The starting design is a 121-residue nanobody (VHH) set against a HypC/HybG/HupF family hydrogenase formation chaperone from Pseudomonadota. All structures here are computer models, and effects on binding are predicted from them, not measured.

Target sequence: MCIGIPMQVIEQRDLMALCRGRGREEMVNTMLIGPQEPGTWILNFIGSAREVLSEAEAKQTNDALDALEQIMNSDGEVDVDTYFADLADPNRKPGSFPGDQG

Starting design: QWQLVESGGGLVQAGGSLRLSCTASGFTISSHWIAWYRQTAGNEREWVAFINAKGRPLYAKSVKGRFTISRDNAKNTVYLQMNSLKPEDTAVYYCATSRYDYSTGEPSAYWGQGTPVTVSS

Residues are numbered sequentially along each chain, not by an antibody scheme. The binder sits mainly on a target loop running from M31 to E37. Its W33 (CDR1) and S98 (CDR3) hydrogen-bond to the backbone of target M31, while its Y100 and P107 lie against target L32. Binder W33, A35, W47 and F50 gather around target P35, and binder K64 forms a salt bridge with target E37. At a second patch, framework residues Y37, R45 and W111 meet target D14 and L15.

Each design is one swap in the parent sequence, meaning the best design so far.

## Design 1: Y100H

Y100H puts a smaller, more polar ring in CDR3, where the tyrosine rests on target L32. Binding under this swap is predicted to be about the same, and the parent sequence stays. Histidine also rests on L32, which suggests that either ring can supply this contact.

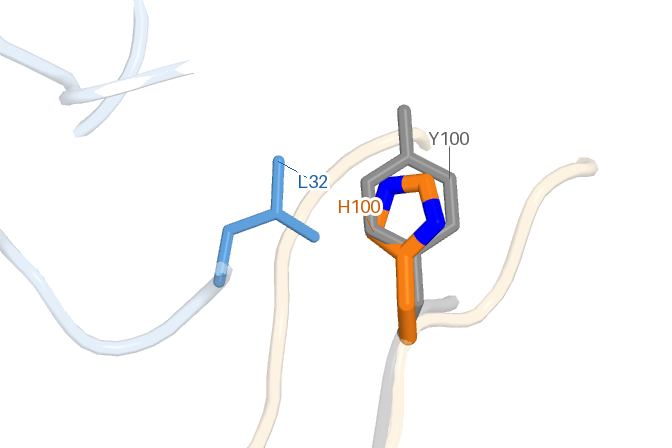
Y100H beside target L32, with the old side chain in gray, the new one in orange and the target in blue. Dashes in these pictures mark polar contacts in a single prediction; a bond that most other predictions lack is treated as absent in the text.

## Design 2: S98R

S98R introduces a long, charged side chain in CDR3, where serine touches target M31 and hydrogen-bonds to its backbone. In the model, the swap appears to leave the nanobody worse at binding, so it is dropped. The arginine cannot be placed reliably. It may be too large for a site so close to the target backbone.

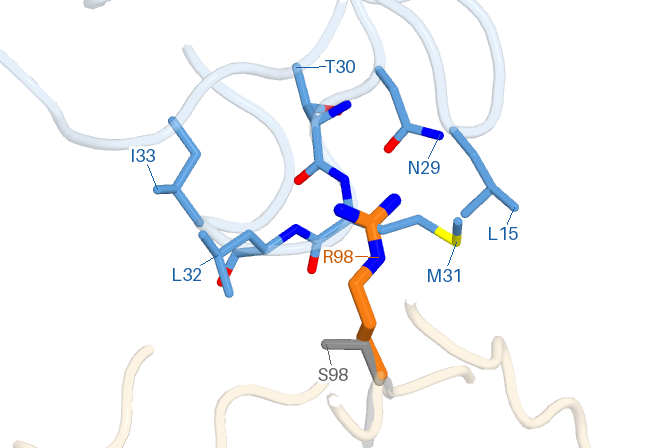
S98R laid onto the earlier pose, with target L15 and N29 through I33.

## Design 3: I34V

I34V shortens a CDR1 residue that has no consistent contact with the target. The predicted effect on binding, judged against the parent sequence, is neutral, and isoleucine stays. The variant's pose is uncertain, but little change is plausible for a conservative swap outside the contact surface.

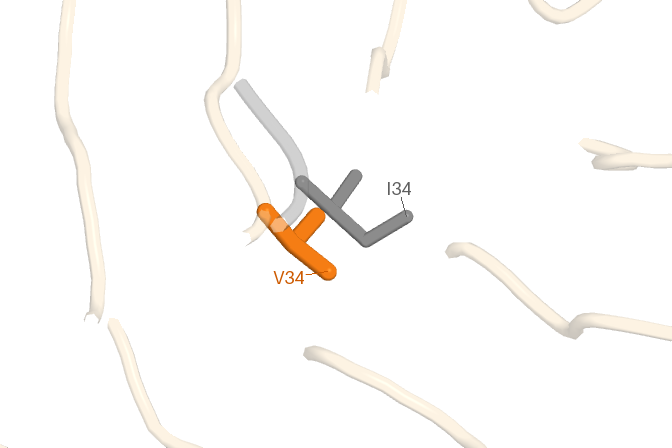
I34V, with no target residue near enough to be drawn.

## Design 4: S98G

S98G removes the serine side chain from the CDR3 position that hydrogen-bonds to target M31. The mutant's predicted binding is diminished, and it is set aside. There is no dependable pose to interpret. Since both arginine and glycine fall short, serine probably offers a useful combination of small size and a hydroxyl group.

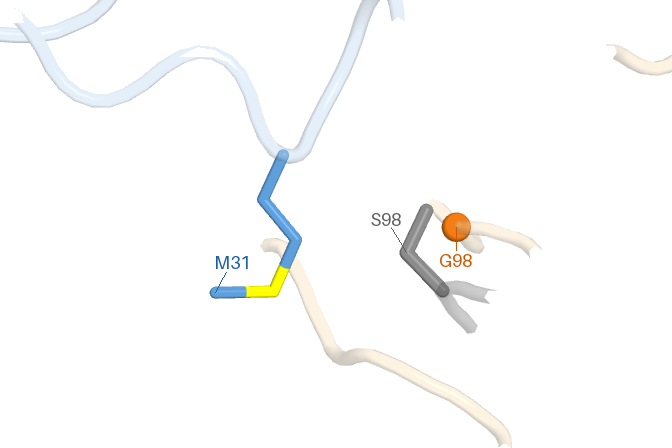
S98G beside target M31.

## Design 5: P107V

P107V replaces the CDR3 proline lying against target M31 and L32. Scoring suggests much better binding, and the swap enters the parent sequence. Valine covers the same two residues, and binder W33 gains a hydrogen bond to the backbone of target L32. A branched hydrocarbon may fit this nonpolar pair better, and removing proline's backbone constraint may help the loop settle.

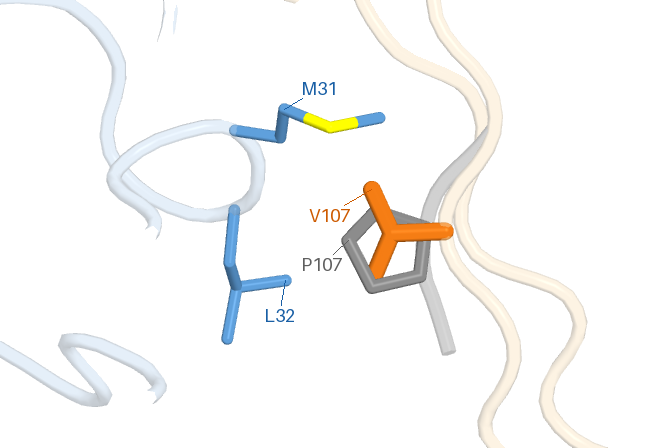
P107V with target M31 and L32.

## Design 6: Y59F

Y59F takes the hydroxyl off a CDR2 tyrosine that only grazes target E37. Predicted binding is improved, and the swap is carried forward. F59 now hydrogen-bonds to E37 through its own backbone. A phenylalanine ring cannot make that bond, so the benefit is probably indirect, perhaps a small repositioning of the main chain.

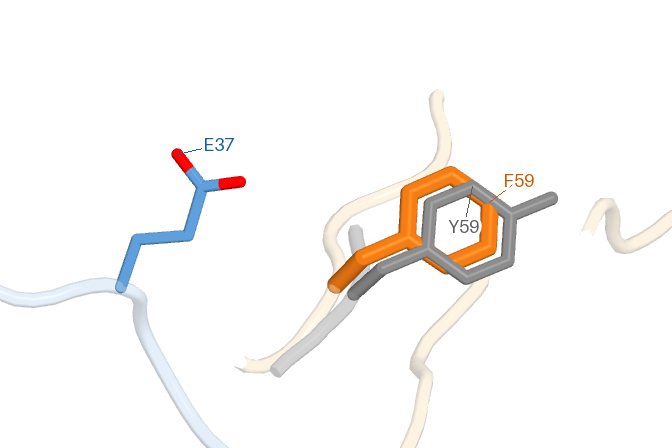
Y59F beside target E37.

## Design 7: S108L

S108L adds nonpolar bulk at a CDR3 serine in marginal contact with target M31. This appears to leave the modelled binder far worse at binding, and serine stays. Leucine makes hardly any contact with M31 either, while binder W47 loses its packing against target Q36 and E37. The extra bulk may disturb how the binder sits while adding no useful surface.

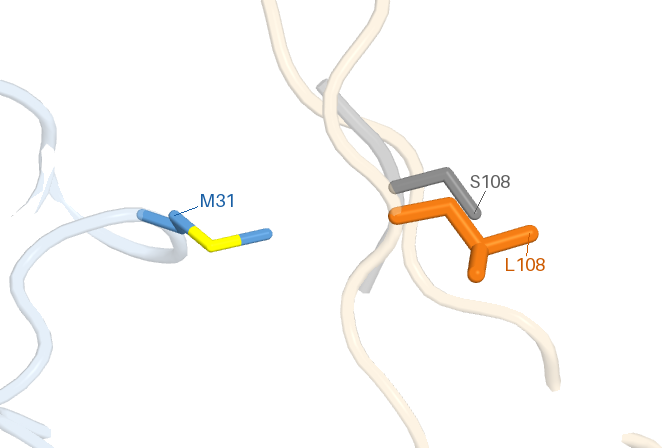
S108L beside target M31.

## Design 8: W33Y

W33Y changes the CDR1 tryptophan that spans target M31, I33, G34 and P35 and hydrogen-bonds to the backbone of M31 and L32. The computed effect is a large reduction in binding, and the swap is discarded.

Tyrosine keeps the M31 bond but loses the L32 bond and the P35 contact. Binder S98 picks up a bond to the L32 backbone, while binder W47 comes away from target Q36 and E37. A single ring seems unable to cover as much of the loop as tryptophan's fused rings.

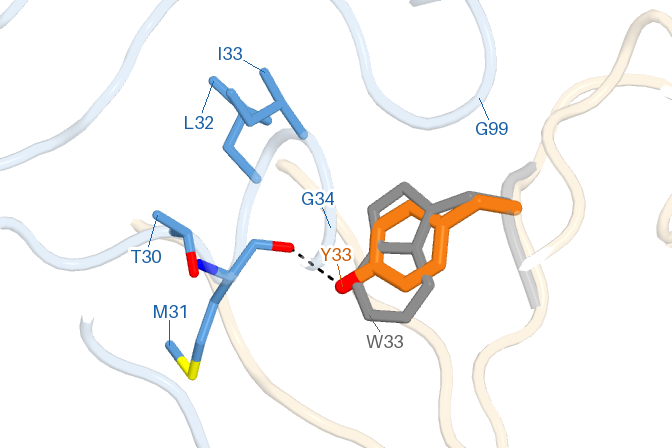
W33Y with target T30 through G34 and target G99, the old binder laid onto the new pose.

## Design 9: W33I

W33I puts an aliphatic side chain in place of the same tryptophan, which lies along the target from M31 to P35. This mutant's predicted binding is greatly diminished, so W33 remains. The pose shifts, and isoleucine meets target L32 and R50. Binder A35 leaves target P35, and binder R45 loses its salt bridge and packing with target D14. Together with the tyrosine result, this suggests that the site needs a broad ring able to donate a hydrogen bond.

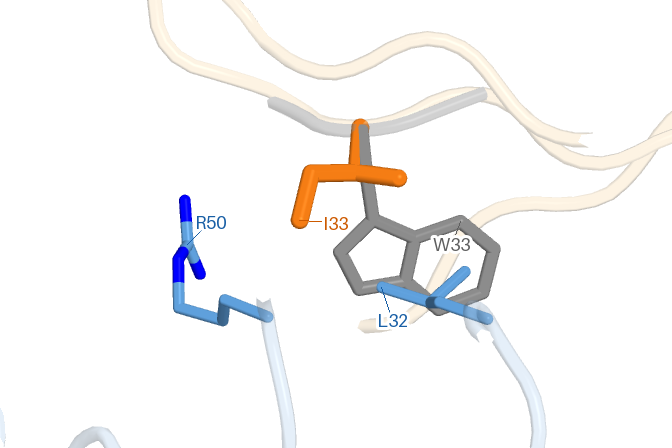
W33I with target L32 and R50, the old binder laid onto the new pose.

## Design 10: F50N

F50N places a small amide in CDR2, where phenylalanine covers target G34 and P35. Scoring points to far poorer binding, and the parent sequence is unchanged. The binder adopts a different pose, with asparagine touching target L32 and hydrogen-bonding to its backbone. The glycine and proline surface probably favors a nonpolar partner, and the new bond does not appear to compensate.

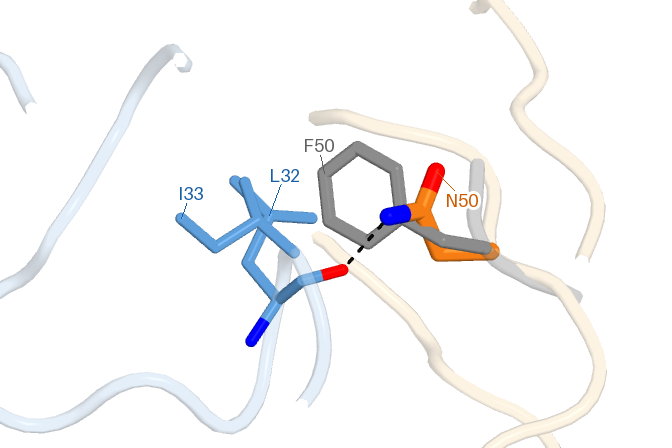
F50N with target L32 and I33, the old binder laid onto the new pose.

## Design 11: V107S

V107S trades the CDR3 valine on target M31 and L32 for a smaller, polar residue. Binding is predicted to be impaired, and valine stays. Serine keeps M31 but loses L32, and binder W47 loses target E37. New contacts appear, with binder S98 against M31 and binder Y100 hydrogen-bonded to target R50, but nonpolar coverage of both M31 and L32 seems to matter more.

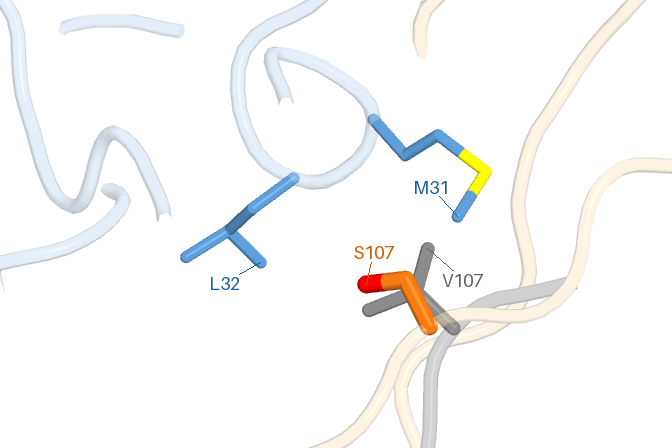
V107S with target M31 and L32.

## Design 12: F50S

F50S replaces the CDR2 ring over target G34 and P35 with a short hydroxyl side chain. In the model, the nanobody appears much worse at binding, and the swap is dropped. The pose changes, with serine hydrogen-bonding to the backbone of target L32. The resemblance to asparagine suggests that small polar residues here cannot hold the original arrangement.

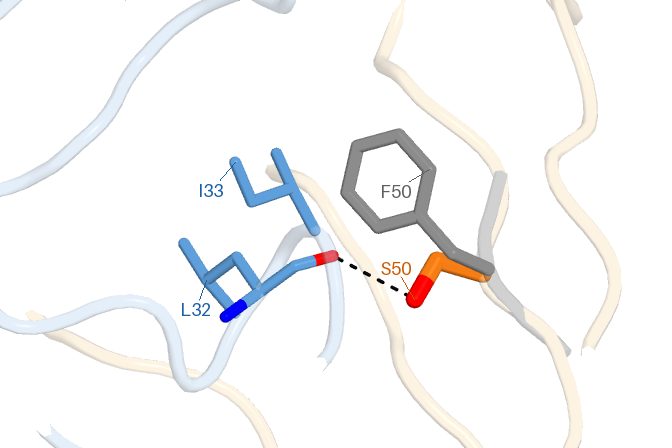
F50S with target L32 and I33, the old binder laid onto the new pose.

## Design 13: L58G

L58G removes a CDR2 side chain that leans on target Q36 and E37. Judged against the parent sequence, the predicted effect on binding is an improvement, and the swap is kept.

Glycine scarcely reaches E37, but nearby binder R56 gains a hydrogen bond to Q36. Binder W33 gives up its bond to target L32, and binder F50 its contact with target G34. Extra room or backbone flexibility may let CDR2 fit the polar end of the target loop better, outweighing these losses.

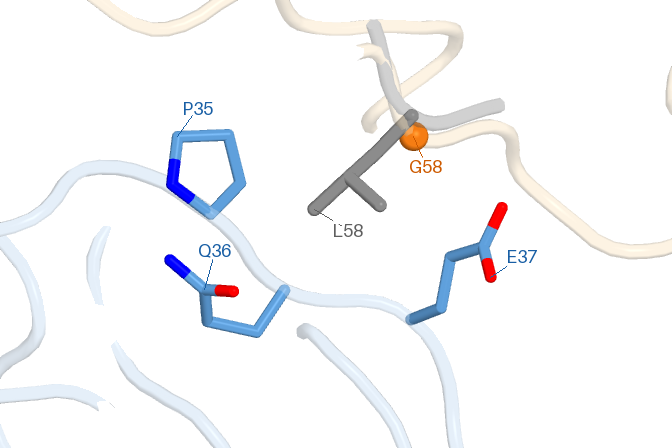
L58G with target P35, Q36 and E37.

## Design 14: F50L

F50L substitutes leucine for the CDR2 phenylalanine, which now sits against target P35 and Q36. The mutant's computed binding is roughly preserved, and phenylalanine stays. Leucine retains P35, which binder Y37 also reaches, while binder R56 loses its bond to Q36. Set beside asparagine and serine, tried in an earlier parent sequence, this suggests that nonpolar bulk matters more here than aromaticity.

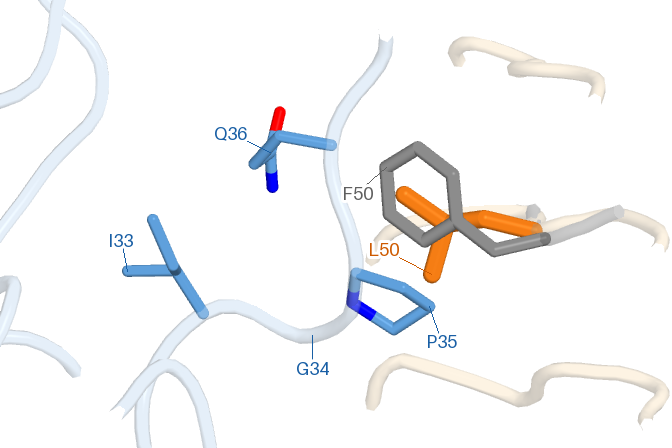
F50L with target I33, G34, P35 and Q36.

## Design 15: V107I

V107I adds one carbon to the CDR3 side chain covering target M31 and L32. Scoring suggests essentially unchanged binding, so the parent sequence keeps valine. Isoleucine contacts both residues, although binder Y100 loses its contact with L32. Either branched nonpolar residue seems to suit this patch, with no evident gain from the extra length.

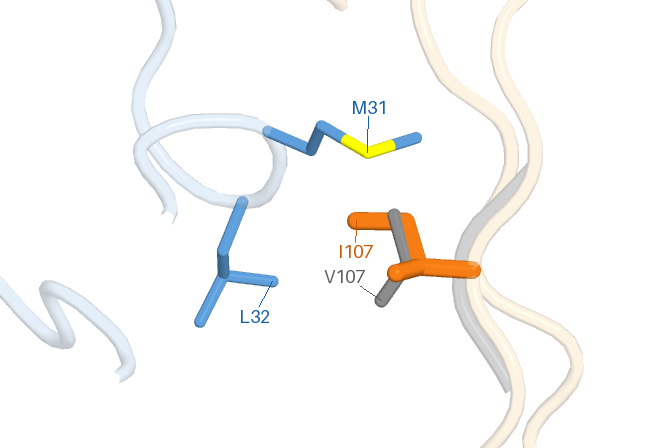
V107I with target M31 and L32.

## Design 16: S108G

S108G strips the side chain from the CDR3 serine that brushes target M31. Binding is expected to be about the same, and the swap is not adopted. Glycine remains at the fringe of M31. Given the leucine result, being small probably matters more at this position than carrying a hydroxyl.

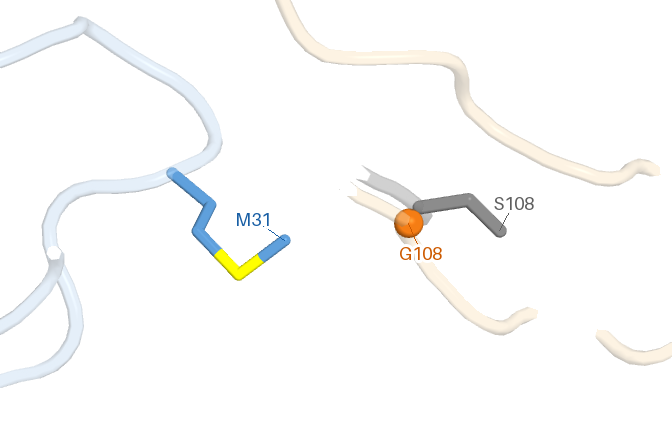
S108G beside target M31.

## Design 17: G58Y

G58Y installs a large ring at the CDR2 glycine that lightly touches target E37. The modelled nanobody appears far worse at binding, and glycine stays. Tyrosine lies against E37 and binder Y37 gains contact with target L15, but the bond from binder R56 to target Q36 is lost. As with leucine, bulk here may keep CDR2 from its preferred position. The lost bond is unlikely to explain everything, since F50L loses it with little predicted cost.

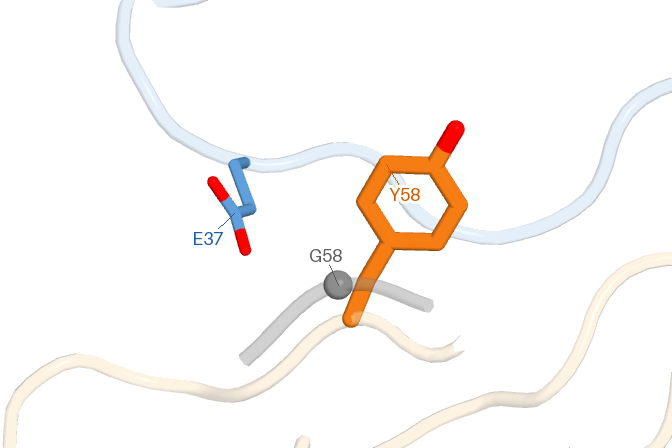
G58Y beside target E37.

## The resulting design

The best design carries Y59F and L58G in CDR2 and P107V in CDR3. Its predicted binding is far better than that of the starting design, and its interface is modelled with confidence.

Final sequence: QWQLVESGGGLVQAGGSLRLSCTASGFTISSHWIAWYRQTAGNEREWVAFINAKGRPGFAKSVKGRFTISRDNAKNTVYLQMNSLKPEDTAVYYCATSRYDYSTGEVSAYWGQGTPVTVSS

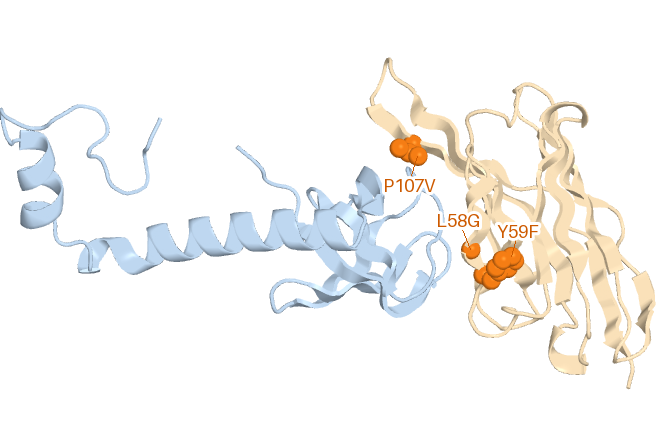
The final complex, with the target in pale blue, the binder in pale orange and the side chains that differ from the start as orange spheres.

## What this target wants from a binder

The predictions favor a binder that covers the nonpolar parts of the target loop from M31 to E37 and hydrogen-bonds to its exposed backbone. On the binder, that means tryptophan at 33 and serine at 98 for the backbone bonds, valine or isoleucine at 107 over target M31 and L32, and phenylalanine or leucine at 50 against target P35. Near target Q36 and E37, they favor glycine at binder position 58 and phenylalanine at 59. Position 100 accepts tyrosine or histidine, and 108 accepts serine or glycine.

The modelled interface also uses binder Y37, W47 and W111, along with salt bridges from binder R45 to target D14 and from binder K64 to target E37, although no swap tests these residues.

The changes predicted to cost most are a smaller side chain at binder position 33, a small polar one at 50, and bulk at 58 or 108. Arginine or glycine at 98 and serine at 107 are also disfavored.